The starting design was a 63-residue helical minibinder directed against a bacterial YdhG-like domain-containing protein. Its second and third helices lay against a surface of strands, loops and a short stretch of helix. All structures and binding effects described here came from computation rather than measurement.

Target sequence: MRTIETYGQFHEILIDATPPVQDLAFELRTLIQEVYPDVVEVPWPRQRITGFGIGPKKMSEHFCYIAVHRHHINLGFNHGGCLDDPTGLLGGEGKKFRHIKLATPDDIDHGALRQLLEIALYERRAALS

Starting binder sequence: NMTKKEKEFERQLKIVEKVFKKKGVKATKEEIEEMANNYIIFSEEMSDEDLEELLLGAVSGLQ

Here is the predicted structure of the unmutated complex.
Amino acid sequence: MRTIETYGQFHEILIDATPPVQDLAFELRTLIQEVYPDVVEVPWPRQRITGFGIGPKKMSEHFCYIAVHRHHINLGFNHGGCLDDPTGLLGGEGKKFRHIKLATPDDIDHGALRQLLEIALYERRAALS
Amino acid sequence: NMTKKEKEFERQLKIVEKVFKKKGVKATKEEIEEMANNYIIFSEEMSDEDLEELLLGAVSGLQ
Repeated sequence: MRTIETYGQFHEILIDATPPVQDLAFELRTLIQEVYPDVVEVPWPRQRITGFGIGPKKMSEHFCYIAVHRHHINLGFNHGGCLDDPTGLLGGEGKKFRHIKLATPDDIDHGALRQLLEIALYERRAALS
Repeated sequence: NMTKKEKEFERQLKIVEKVFKKKGVKATKEEIEEMANNYIIFSEEMSDEDLEELLLGAVSGLQ
């Protein structure tokens, strides 16, 4: 994983989050890195978001992001509106953006979430080719 | 005369306020400003309609 720290570091996005939410953020970041070891991460600490992509561009190259709130995380999908969602994980009604609300580690179905992250990655690879 | 950054943040604030009203969520000024700041990185890339839809999803995640 390559982290571009122009705006700051990943751990800074957690500053106002509860310890369970901090743990959840690290767990999700690890899962994303396992799905795509060469992923490019761009943290935005002032916004409490870190984005993940094939490259650094937040819309054209990113396929997901972690948005950290005090008591939960939104795992967002920048292009979620066109993703296959075989287990029905995605929420939201936007044309492009979808998300999953996660509050505790028990909210993570690793197999289903890994599958969705792979779908999102392949969608972005196809769009950029 | 506002700067480009001030205009973008004001645009975001107005959309956040609209979203909170649609969801029936009572929010302080500080909560509205926090939500606007959290998602501002996407605002310049999106139409008002798409941004409203993004923020509707984000507020639903808070409930």

From binder helix 2, Tyr39 and Ile41 rested against the target's Ile49, and Ile41 also reached Trp44 and Gln47 and made a backbone hydrogen bond to Lys58. The binder's Phe42, Met46 and Leu54 gathered around the target's Phe97. Acidic binder residues met the target's lysine-rich loops: Glu44 and Glu45 lay at Lys58, Glu49 formed a salt bridge with Lys95, and Glu53 hydrogen-bonded to the Lys95 backbone.

## Mutant 1

Carrying Met35→Gln/Asn37→Ser/Leu54→His, the binder was predicted to bind the target less readily. Met35 had made no lasting contact, Asn37 had grazed the target's Arg46 and Gln47, and Leu54 had leaned on its Phe97. The mutant could not be placed reliably on the target. A polar histidine might suit Phe97 less well than leucine, but the three changes could not be separated here, and the starting design remained the incumbent.

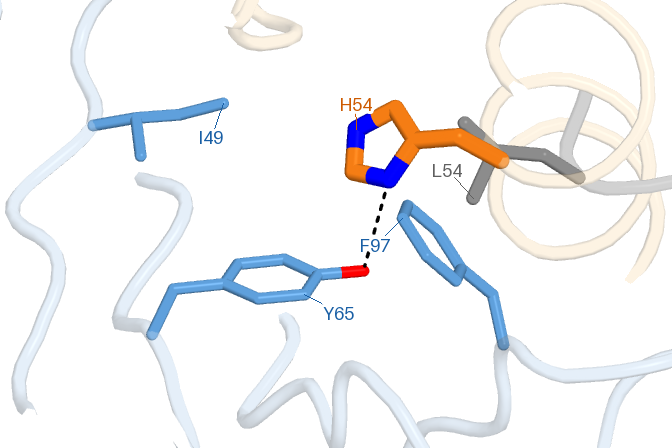
Leu54→His beside the target's Ile49, Tyr65 and Phe97, with the old side chain in gray, the new one in orange and target residues in blue. Here and below, any dashes link polar atoms that lie close in one sampled model; only those that persist from model to model count as bonds in the text.

## Mutant 2

If tested alone, Asn37→Ser would be expected to come out behind the incumbent. Again no dependable binding mode emerged, so this change may have contributed to the previous result. Asparagine had only brushed the target's Arg46 and Gln47. The shorter serine possibly fell out of reach, although such faint contacts explained the loss poorly.

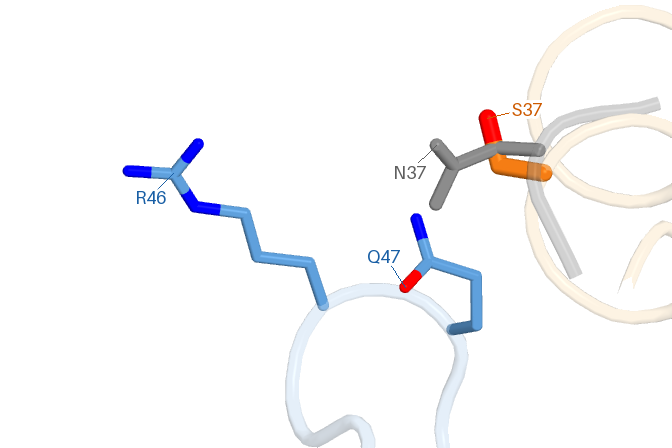
Asn37→Ser near the target's Arg46 and Gln47, with the mutant laid onto the earlier design's pose.

## Mutant 3

Introducing Leu54→Phe greatly increased the binder's predicted affinity. On helix 3, leucine had reached only the target's Phe97, whereas phenylalanine also met Ile49 and Tyr65. The larger, flat ring probably filled this hydrophobic patch more completely.

The binder also shifted. Its Glu45 gained contact with the target's Lys57 and a hydrogen bond to the Lys58 backbone, and its Asp50 met Lys96, while Tyr39 left the target's Ile49 and Ile41 left Gln47. This mutant became the incumbent.

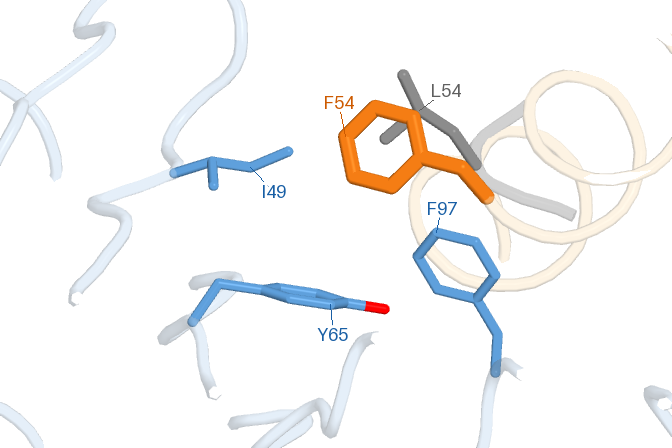
Leu54→Phe among the target's Ile49, Tyr65 and Phe97, with the old binder laid onto the new pose.

## Mutant 4

With Met46→Val, the binder was modelled as binding far less readily. From the loop between helices 2 and 3, methionine had contacted the target's Met59 and Phe97; with valine, the placement of the binder became uncertain. A short, branched side chain probably could not span those residues as the long, flexible one had. Met46 was kept.

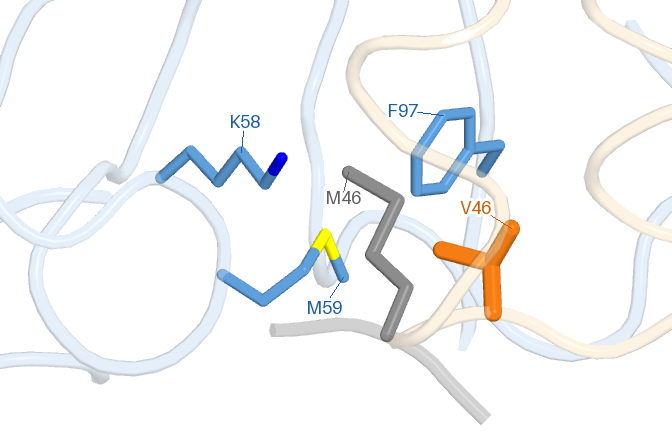
Met46→Val near the target's Lys58, Met59 and Phe97.

## Mutant 5

In a test, Ser60→Ala would be expected to finish about level with the incumbent. Serine, on helix 3, had hydrogen-bonded to the target's His69, and alanine lay against the same residue without that bond. The hydroxyl therefore seemed to add little, as is common where water can supply an equivalent hydrogen bond. The change was not adopted.

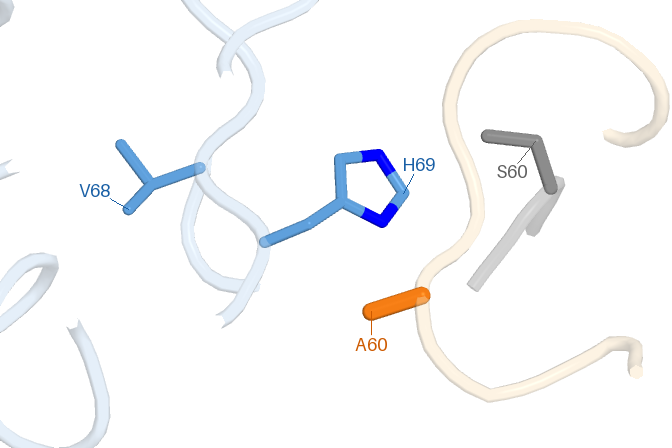
Ser60→Ala beside the target's Val68 and His69, with the old binder laid onto the new pose.

## Mutant 6

Introducing Ala58→Ile raised the computed affinity by a large margin. Both residues at this helix 3 position only skimmed the target's Ile49 and His69, so direct contacts did not account for the size of the gain. The binder's Leu62 did newly settle against His69, suggesting that the added hydrophobic bulk helped seat the end of the helix. This mutant replaced the incumbent.

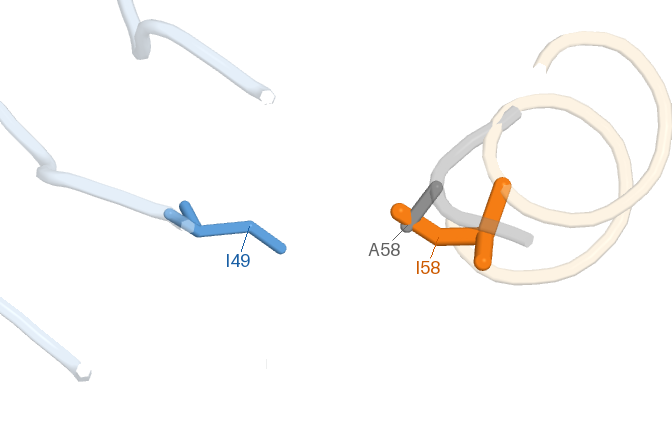
Ala58→Ile near the target's Ile49.

## Mutant 7

Bearing Asn37→Asp, the binder was predicted to bind much as before. A glancing contact with the target's Arg46 became a salt bridge. The charges were complementary, but the attraction may have been offset by the cost of removing water from them. The incumbent was unchanged.

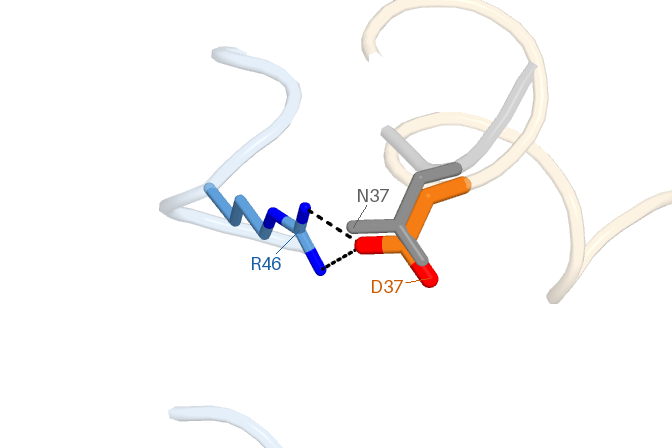
Asn37→Asp beside the target's Arg46.

## Mutant 8

Were Leu51→Ile tested, it would be expected to trail the incumbent. Neither side chain held a contact with the target, and the binder's Phe42 even gained one with the target's Ile49, so the interface offered no explanation. Isoleucine branches close to the backbone and may have fitted less well within helix 3. Leu51 was retained.

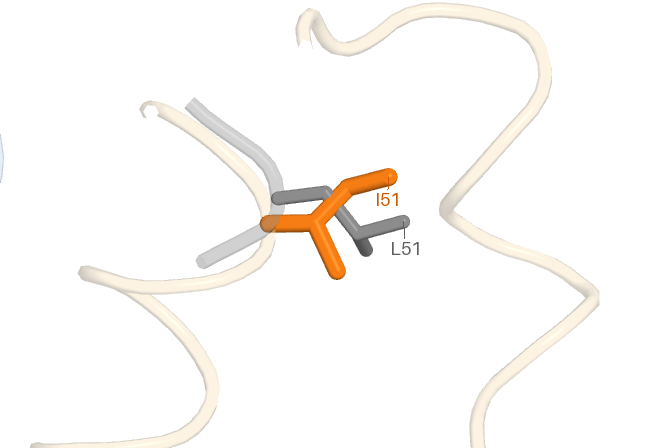
Leu51→Ile, with no target residue close enough to be drawn.

## Mutant 9

Introducing Glu53→Ala sharply decreased the predicted affinity. Glutamate had lain along the target's Gly94, Lys95 and Phe97 and hydrogen-bonded to the backbone of Lys95, Lys96 and Phe97. Alanine made only passing contact with the target's Glu93 and Gly94, and the binder's Glu45 also lost its hold on Lys58.

New contacts from the binder's Phe42, Glu45 and Glu49 did not compensate. A carboxylate is well suited to a run of backbone NH groups, and this one probably anchored helix 3 to the target loop. Glu53 was kept.

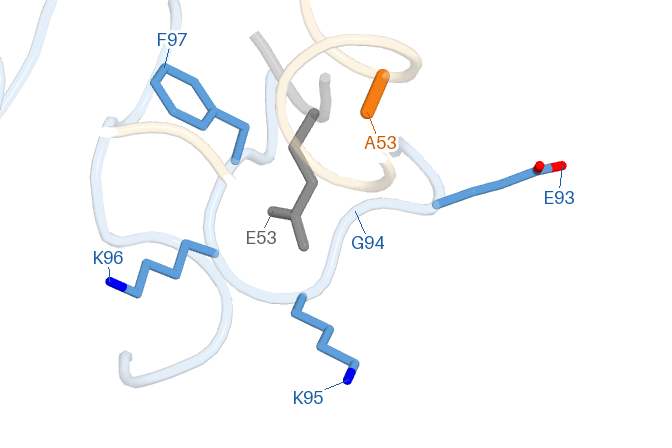
Glu53→Ala against the target loop from Glu93 to Phe97.

## Mutant 10

With Phe42→Leu, the binder was computed to bind far less readily. In the incumbent, this helix 2 residue sat against the target's Trp44, Gln47 and Lys58, and leucine reached the same partners. Elsewhere, the binder's Asn38 lost a hydrogen bond to the target's Arg46, while its Asp50 gained contact with Phe97.

These differences explained so large a loss only partly. A broad aromatic face may have matched the tryptophan and the lysine's aliphatic stem better than leucine could. Phe42 stayed.

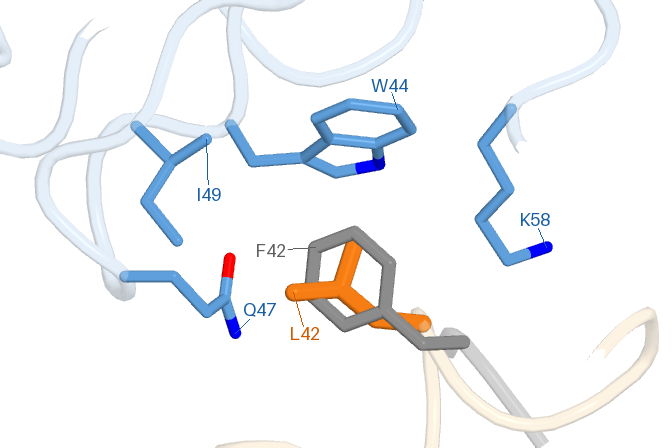
Phe42→Leu among the target's Trp44, Gln47, Ile49 and Lys58.

## Mutant 11

If tested, Ile41→Tyr would be expected to fall far behind the incumbent. Ile41 had made a backbone hydrogen bond to the target's Lys58, whereas tyrosine kept no stable contact. Lys58 instead bonded to the backbone of the binder's Phe42 and touched its Met46. Because tyrosine has the same backbone groups, the effect was probably indirect, with the bulky ring disturbing the local fit. The change was discarded.

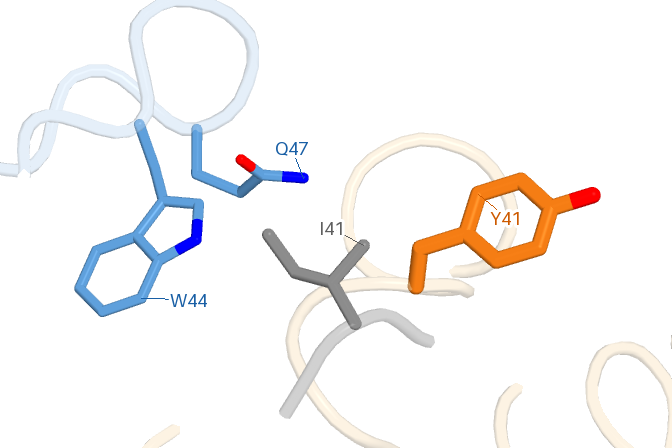
Ile41→Tyr near the target's Trp44 and Gln47.

## Mutant 12

Introducing Glu53→Asp/Phe54→Ala/Leu62→Tyr greatly lowered the modelled affinity, and no trustworthy arrangement of the complex was found. Aspartate shortened the side chain that had bonded to the target's backbone from Lys95 to Phe97. Alanine removed the ring that had met Ile49, Tyr65 and Phe97, and tyrosine added bulk beside His69. Earlier mutants made the first two changes plausible causes, but none was isolated. The incumbent stood.

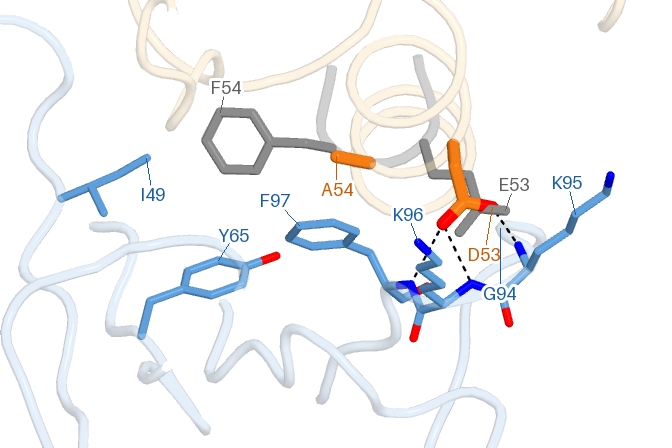
Glu53→Asp/Phe54→Ala near the target's Ile49, Tyr65 and the loop from Gly94 to Phe97.

## Mutant 13

Carrying Glu45→Asp, the binder was predicted to bind less readily. Glutamate, on helix 2, had lain along the target's Lys58, formed a salt bridge with it and hydrogen-bonded to its backbone. Aspartate preserved only the salt bridge. Charge alone thus seemed insufficient, and the extra methylene probably supplied the necessary reach. Glu45 was retained.

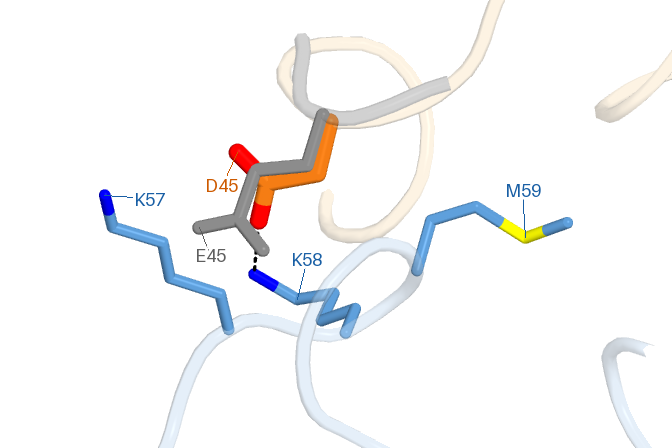
Glu45→Asp beside the target's Lys57, Lys58 and Met59.

## Mutant 14

Put to the test, Asn37→Asp/Asn38→Leu/Tyr39→Phe would be expected to come out ahead of the incumbent. Asp37 formed a salt bridge with the target's Arg46. Leu38 gave up asparagine's hydrogen bond to Arg46 and instead lay against Arg46 and Gln47, keeping the backbone bond to Gln47. Phe39 contacted Gln47 as tyrosine had, and the binder's Ile41 gained contact with the target's Lys58.

Since Asn37→Asp alone had made little difference, the gain probably involved one or both of the other changes, perhaps through nonpolar contact with the stems of Arg46 and Gln47. All three were carried into the new incumbent.

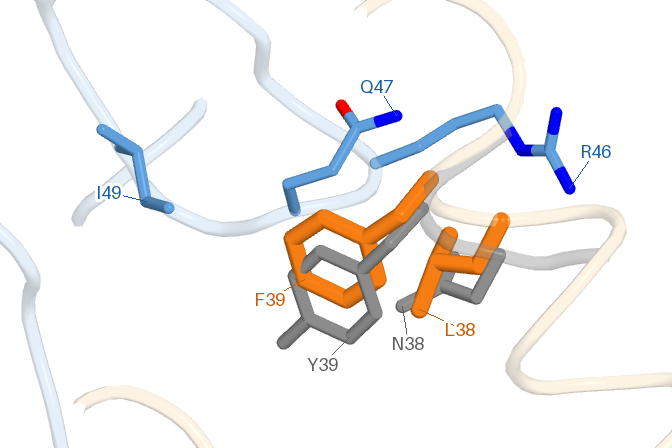
Asn38→Leu/Tyr39→Phe near the target's Arg46, Gln47 and Ile49.

## Mutant 15

Introducing Phe20→Tyr left the predicted affinity essentially unchanged. This position lay on helix 1, and neither ring engaged the target. The added hydroxyl appeared to be tolerated but was not adopted.

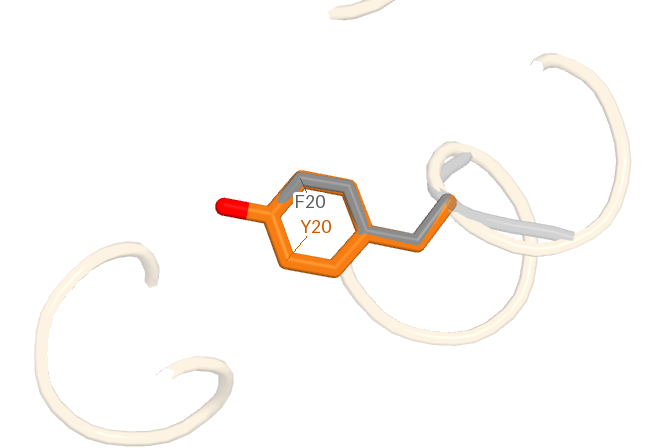
Phe20→Tyr, with no target residue near enough to be shown.

## Mutant 16

With Met35→Thr/Gly57→Ile/Ser60→Ala, the binder was modelled as binding less readily. Positions 35 and 60 had no persistent target contact before or after. Gly57 had grazed the target's Asn74, whereas isoleucine pressed against Phe97 and His99. The binder's Ile58 gained contact with the target's Ile49, but its Phe42 lost Gln47.

Ser60→Ala had been neutral earlier, which pointed to the other changes. Ile57 may have crowded the interface, or Thr35 may have weakened helix 2. The mutant was set aside.

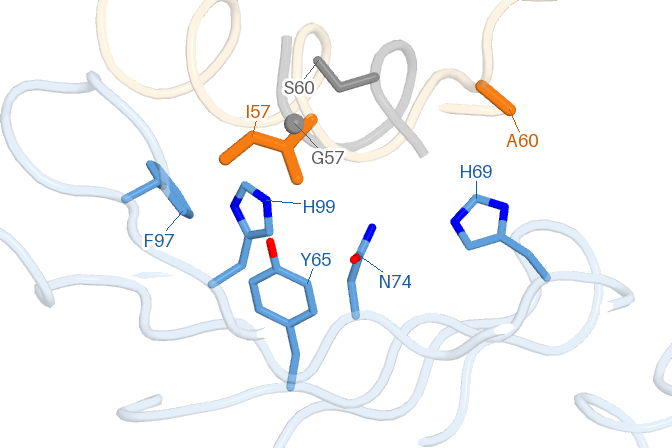
Gly57→Ile/Ser60→Ala near the target's Tyr65, His69, Asn74, Phe97 and His99.

## Mutant 17

If tested, Glu10→Lys/Lys23→Leu/Ser60→Ala would be expected to draw roughly level with the incumbent. None of these positions, two on helix 1 and one on helix 3, held a contact with the target in either form. The binder's Glu45 picked up contact with the target's Lys57, without evident benefit. The changes were not carried forward.

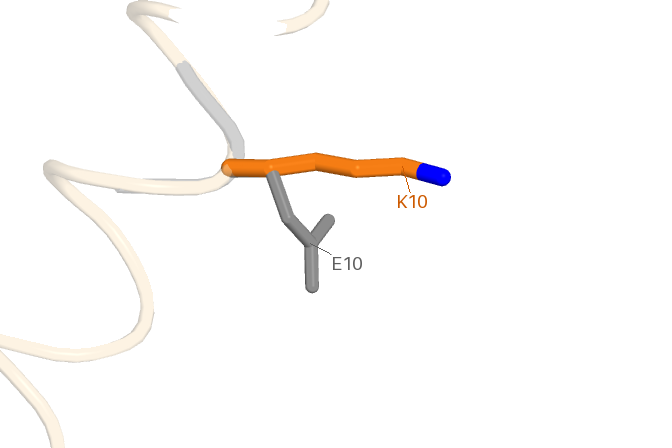
Glu10→Lys, with no target residue within drawing range.

## Mutant 18

Introducing Lys23→Leu by itself left the computed affinity about the same. Neither residue reached the target, consistent with helix 1 lying outside the interface. The incumbent was retained.

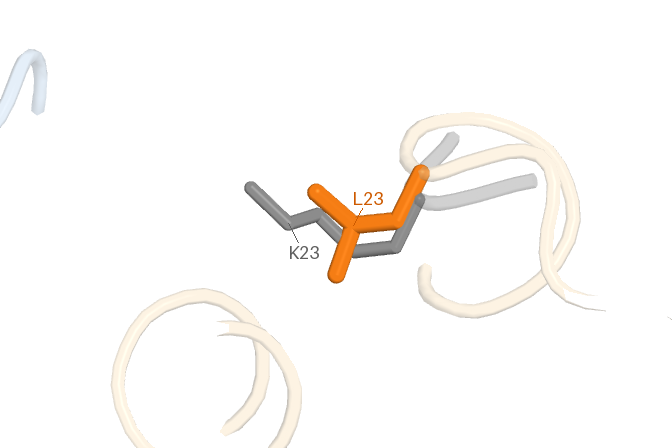
Lys23→Leu, with no target residue close enough to appear.

## The final design

The best design was mutant 14, which differed from the start by Asn37→Asp/Asn38→Leu/Tyr39→Phe/Leu54→Phe/Ala58→Ile. It was predicted to bind far better than the starting design, and its interface was modelled with confidence.

Final binder sequence: NMTKKEKEFERQLKIVEKVFKKKGVKATKEEIEEMADLFIIFSEEMSDEDLEEFLLGIVSGLQ

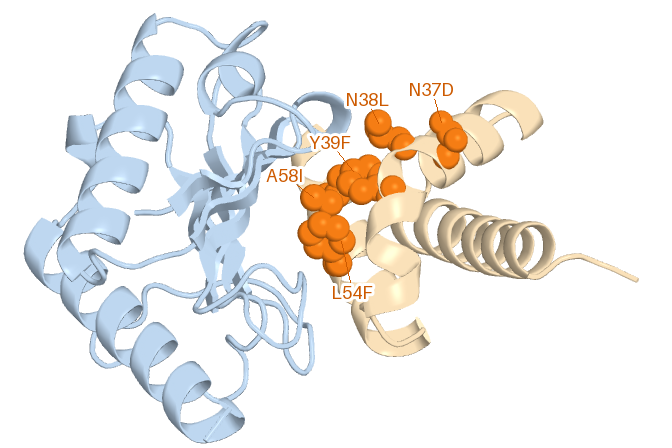
The whole final complex, with the target in pale blue, the binder in pale orange and side chains that differ from the start as orange spheres.

The predictions favored a hydrophobic center built from binder helices 2 and 3. Aromatic rings were preferred at position 54, against the target's Tyr65 and Phe97, and at position 42, against Trp44, Gln47 and Lys58. Binder position 46 favored a long, flexible side chain spanning the target's Met59 and Phe97. Isoleucine was preferred to tyrosine at binder position 41 and to alanine at 58, with Leu62 resting on the target's His69.

Around this center, the predictions favored acidic side chains long enough to reach the target's backbone: Glu53 at the loop from Lys95 to Phe97, and Glu45 at Lys58. The binder's Glu49 and Asp50 also paired with the target's Lys95 and Lys96, although neither was varied. At the target's Arg46 and Gln47, the binder's Asp37, Leu38 and Phe39 were favored as a group.

The predictions argued against shortening the binder's Phe42, Glu45, Met46 or Glu53, and against serine at 37, tyrosine at 41 or isoleucine at 51. Bulk at binder position 57 remained suspect, while the changes tried at position 60 and on helix 1 offered no predicted gain.